The target is an RNA polymerase sigma-70 region 2 domain-containing protein from Streptomyces.

Target sequence: MSTVSERREAPSLDEPPIDVELIGDSTETALVMQLGTSTREDVNTRTPILIGHLQQLLAEELGADKDETVRRLFHEAYRLLDLKTRPAPDATTFAAYMFMGEVASLTRRFLWVYTQRSRTGVA

Starting nanobody, numbered sequentially along the chain: EVQLVESGGGLVQPGRSLTLSCAASGFTVDNYSMTWYRQAPGKQRELVAFILRGNTYYADSVKGRFTISRDNAKNSIYLQMNSLRPEDTALYYCAALEIHRPYGHRAKRYWGQGTQVTVSS

Predicted starting complex, target first:
């Protein structure tokens, strides 16, 4: 135990661990999908999964209090998850595909921040 | 203060149904991503279902059997669990993720204490 004074907000329960490989694979799979060869079912299945991964990362301490670039990522995520600005489940396949890509791209950016902070610990 | 109180767990026979409830206070459930998690003995906690402003997601293992819903008037969410199987045995947790604009940065997650569901003969 390096220090007790570095405790963050005391968790009432253990948070589910961030599975970096799972999230990375999920975002890569979505980002290489092409509109012309993707089924609507594939898009509809993947999008909630990506949203779930993004939500896990949104709960992580990523330095937003002291890093404006990270704060902008959080603002973008909150705007993207706002129901008023995203297509309905019955929207066109094009709209649904574009939204999936936005969620995947943002999730990958969050994952990058997470891995850099976790791996270095110091930097 | 933010509180989440689960109820409705219990011991049931396979094939039966249960409804879990999660009553929230200190915030409006419509403004949060509300999630049910579960943790079986010896396993990692896993996401079961979430609801975010009318959009829902279900884990493959429960799709078609479980339904998450929200009642804004009671500030509560529910998990209707049908066709229960022994592998659904777990401690079920309600969780809320604060994604509302006023907090501006890291989303804060709140957890309930959990309610036990046991499915056995």

All structures and effects on binding here are computed predictions, not measurements.

The first candidate changes R to G at position 53, in the binder's CDR2, and the predicted effect is positive. Arginine forms a salt bridge with target D82 and rests against L83, while glycine only grazes target L83 and R86. Binder N55 now reaches target I51, so shedding the long side chain may help the loop settle. This becomes the current lead.

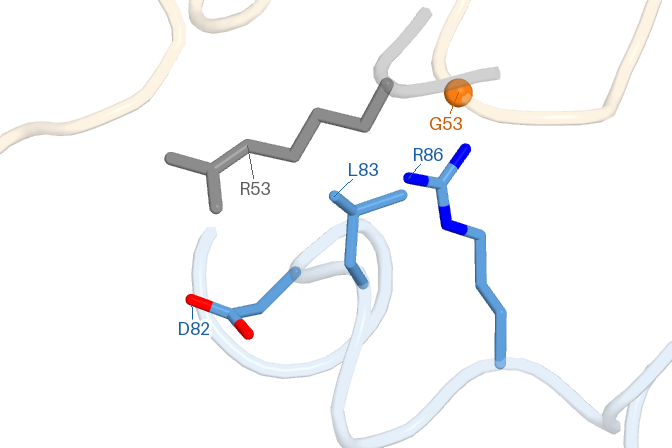
R to G at position 53, with the old residue in gray, the new in orange, and target D82, L83 and R86 in blue. Dashes in these pictures mark polar contacts in a single prediction; the discussion ignores those that don't recur across predictions.

Next come L to F at position 52 in CDR2, with H to R at 105 and A to G at 107 in CDR3. Together they are predicted to diminish binding sharply. No reliable pose emerges, leaving the cause open. In the current lead, A107 nestles against target L58 and Y78 and hydrogen-bonds to both through its backbone, an arrangement that flexible glycine might loosen.

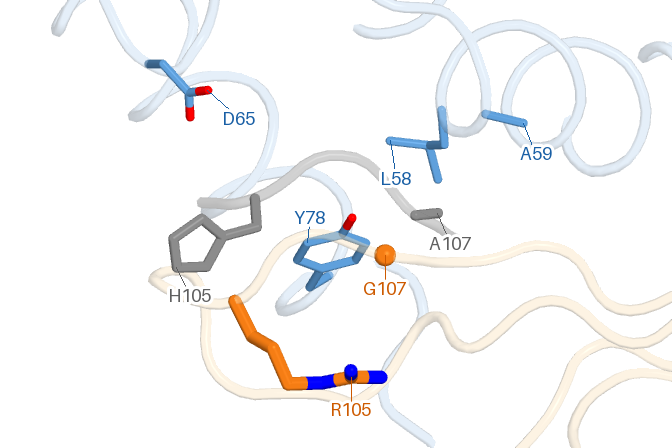
A to G at 107 and H to R at 105, overlaid on the earlier pose near target L58, D65 and Y78.

Changing F to L at position 50, G to Y at 54 and R to Y at 106 has a strongly negative predicted effect. The binder cannot be placed with confidence. The changes may disturb two patches: binder F50 against target P48, I51 and G52, and binder R106 against target A59, E60, E61 and F74.

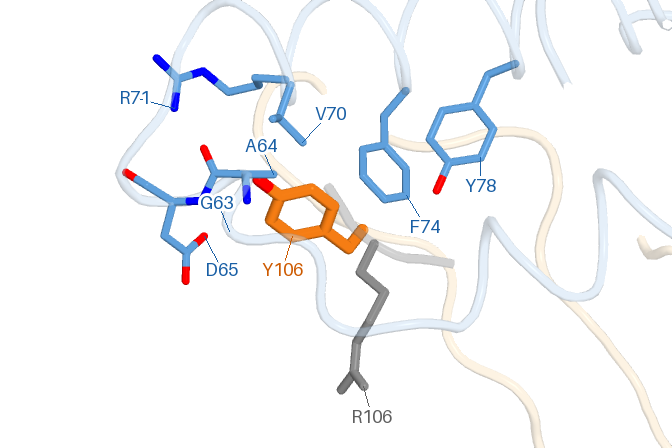
R to Y at 106, overlaid on the earlier pose near target D65, R71, F74 and Y78.

For F to I at position 50, H to V at 105 and R to S at 109, the predicted effect is again strongly negative. The pose is uncertain, but the binder gives up both the F50 ring and the charge that pairs with target E15. Either loss could matter.

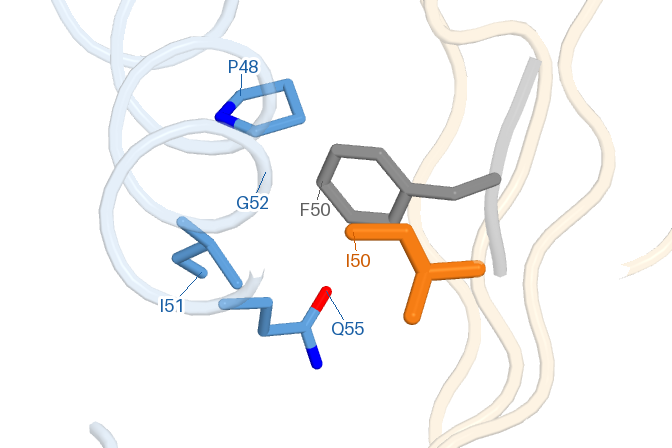
F to I at 50, with target P48, I51, G52 and Q55.

Back in CDR2, N to L at position 55 is predicted to boost binding. Asparagine touches target I51, whereas leucine covers both P48 and I51, plausibly a better match for this nonpolar helix surface. The current lead now carries G53 and L55.

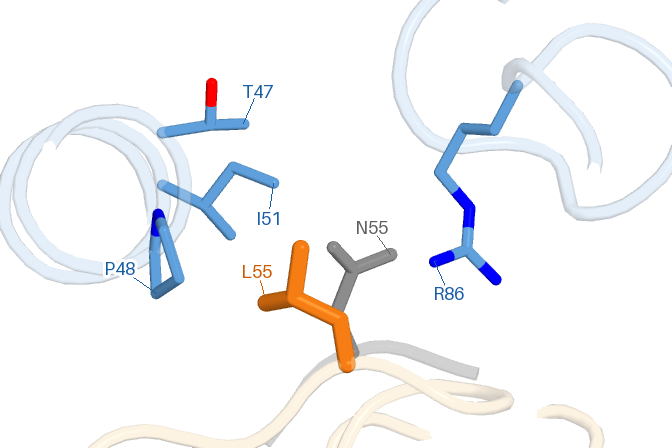
N to L at 55, with target T47, P48, I51 and R86.

H to R at position 105, on its own, leaves predicted binding about the same. A hydrogen bond to target D65 disappears, while the backbone bond to target Y78 survives. The histidine side chain seems dispensable, though the current lead keeps it.

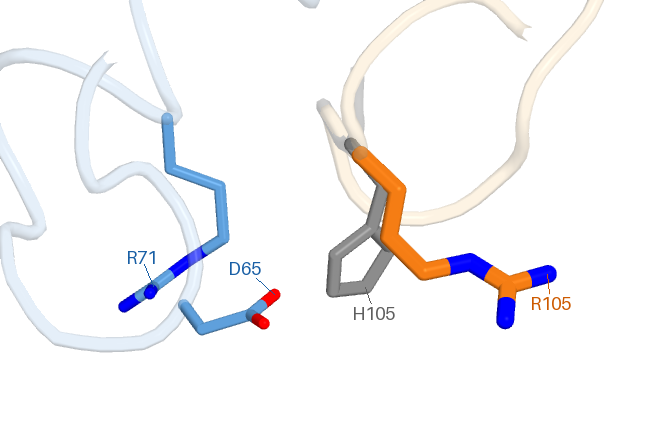
H to R at 105, with target D65 and R71.

At the base of CDR3, L to H at position 97 has a negative predicted effect. Both residues lie against target Q55, so the contacts offer little explanation. Perhaps a polar ring tolerates burial here less well than leucine.

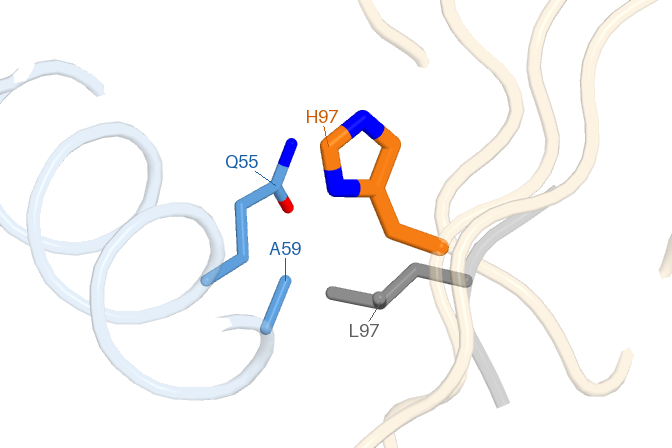
L to H at 97, with target Q55 and A59.

The next candidate combines L to F at position 52, L to N at 55 and R to I at 109, and is predicted to diminish binding greatly. Phenylalanine actually reaches more of the target, adding I51, L81 and L83. However, isoleucine cannot keep the salt bridge to target E15, position 55 turns polar again, and binder Y57 and A107 lose packing against target P48 and Y78, respectively. The blame may be shared.

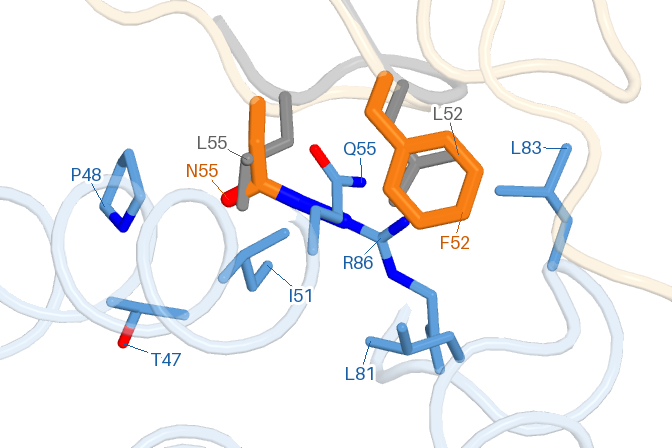
L to F at 52 and L to N at 55, with target P48, I51, L81, L83 and R86.

With L to N at position 55, E to D at 98 and R to W at 109, the predicted effect is strongly negative. Asparagine loses target P48, and residue 98 loses its faint contact with target Y78. Tryptophan merely brushes target E15, suggesting that bulk cannot stand in for arginine's charge.

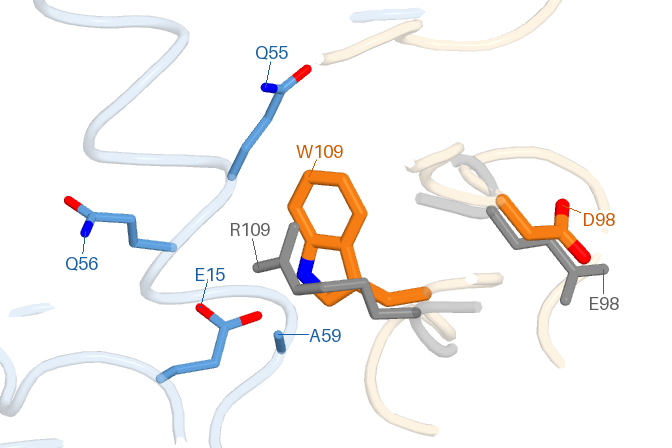
R to W at 109 and E to D at 98, with target E15, Q55 and A59.

L to T at position 52, A to L at 107 and R to K at 109 are together predicted to diminish binding severely. There is no dependable pose to interpret. Lysine preserves the charge, but leucine may crowd the spot where the binder's backbone meets target L58 and Y78.

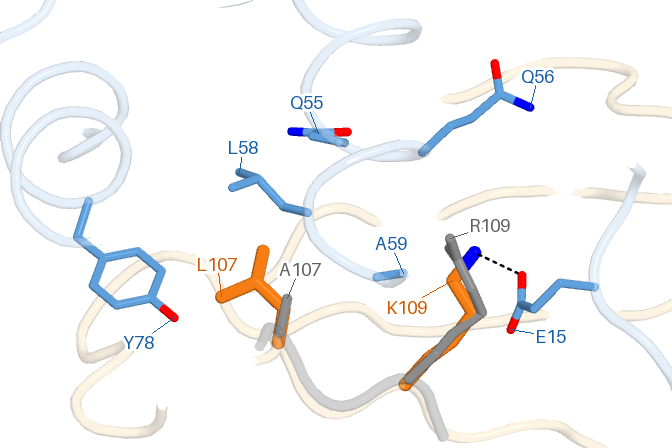
A to L at 107 and R to K at 109, with target E15, L58 and Y78.

Within CDR3, P to V at position 102, Y to N at 103 and R to S at 109 have a negative predicted effect. Residue 102 loses its backbone hydrogen bond to target H75, and residue 103 still only skims target R71. The salt bridge to target E15 vanishes again, a recurring suspect, though not one tested alone.

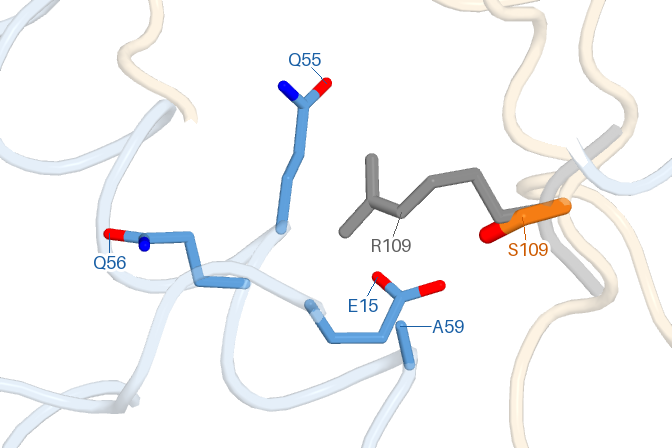
R to S at 109, with target E15, Q55, Q56 and A59.

Another candidate takes Y to F at position 57, E to D at 98 and G to A at 104. The predicted effect is roughly neutral, and the current lead stands. Phenylalanine still covers target P48 and I49, so the hydroxyl appears unnecessary. Residue 98 stays marginal, and a backbone hydrogen bond to target Y78 shifts from binder residue 105 to 104.

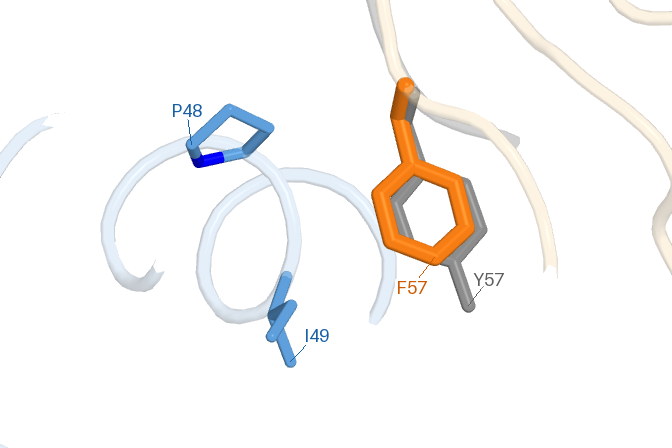
Y to F at 57, with target P48 and I49.

In CDR1, S to N at position 33 is predicted to diminish binding sharply. Both residues hydrogen-bond to target Q55, and contacts even appear elsewhere, so they do not account for the drop. The site may simply have room only for a small side chain.

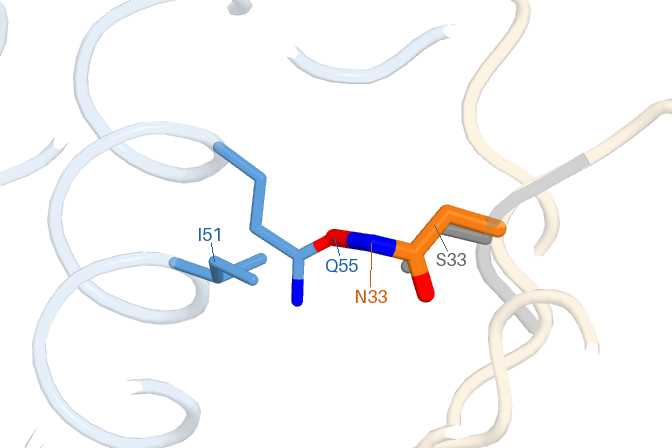
S to N at 33, with target I51 and Q55.

Now take N to D at position 31, L to I at 55 and R to P at 101, whose joint predicted effect is positive. Binder N31 has no stable partner, but D31 forms a salt bridge with target K84, as does its neighbor D30. Isoleucine keeps target P48 and I51 and adds L83, while proline, like arginine, leans on target Y78. Charge pairing, fuller packing and a stiffer CDR3 could each contribute. All three changes enter the current lead.

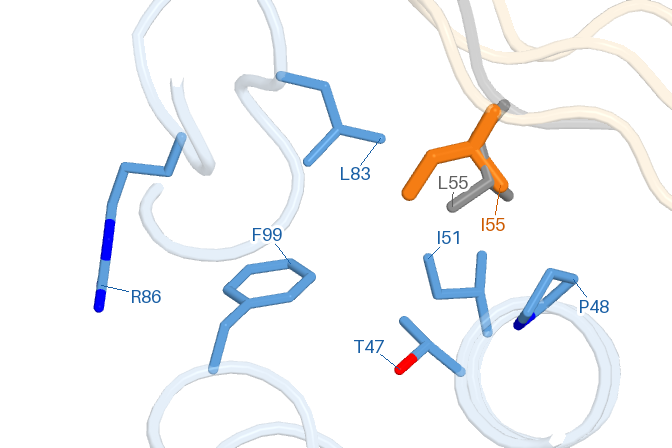
L to I at 55, with target P48, I51, L83 and F99.

F to Y at position 50 makes essentially no difference to predicted binding and is not kept. Tyrosine preserves the ring's packing and adds hydrogen bonds to the backbone of target P48 and G52, but the salt bridges to target K84 are lost. Gains and losses may cancel, or neither may count for much.

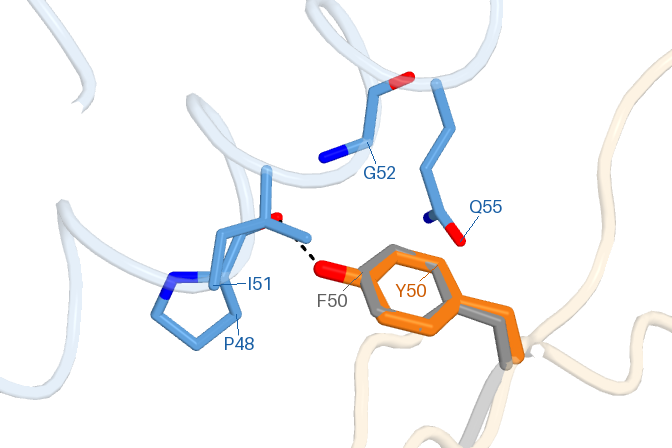
F to Y at 50, with target P48, I51, G52 and Q55.

The best design overall therefore carries N to D at position 31, R to G at 53, N to I at 55 and R to P at 101. Together these are predicted to boost binding greatly over the start, with a confidently modelled interface.

Final sequence: EVQLVESGGGLVQPGRSLTLSCAASGFTVDDYSMTWYRQAPGKQRELVAFILGGITYYADSVKGRFTISRDNAKNSIYLQMNSLRPEDTALYYCAALEIHPPYGHRAKRYWGQGTQVTVSS

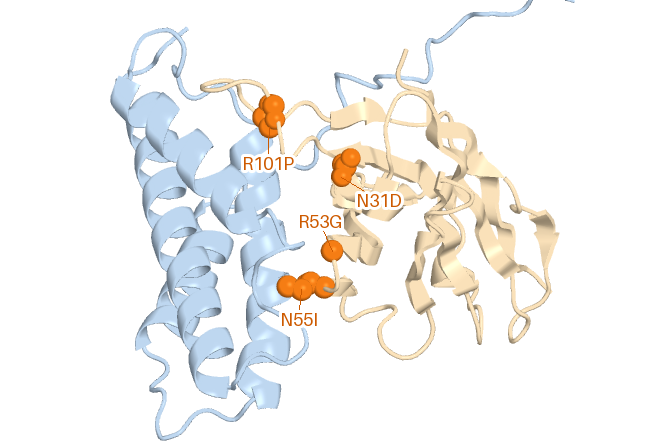
The final complex, with the target in pale blue, the binder in pale orange and the changed side chains as orange spheres.

So what does this target want? The predictions favor a nonpolar CDR2 face over target P48, I49, I51 and L83: aromatic rings at binder positions 50 and 57, leucine or isoleucine at 55, and glycine rather than arginine at 53. Beside target Q55, they favor the binder's small S33 and nonpolar L97. Acidic residues facing target K84 may help, although their contribution is not isolated.

In CDR3, the predictions support keeping A107 close to target L58 and Y78, R106 against target E61 and F74, and R109 paired with target E15. That evidence comes from combined changes, as does the case for keeping binder L52. They argue against asparagine at 33 or 55, histidine at 97, and combinations that remove the ring at 50 or the arginine at 109.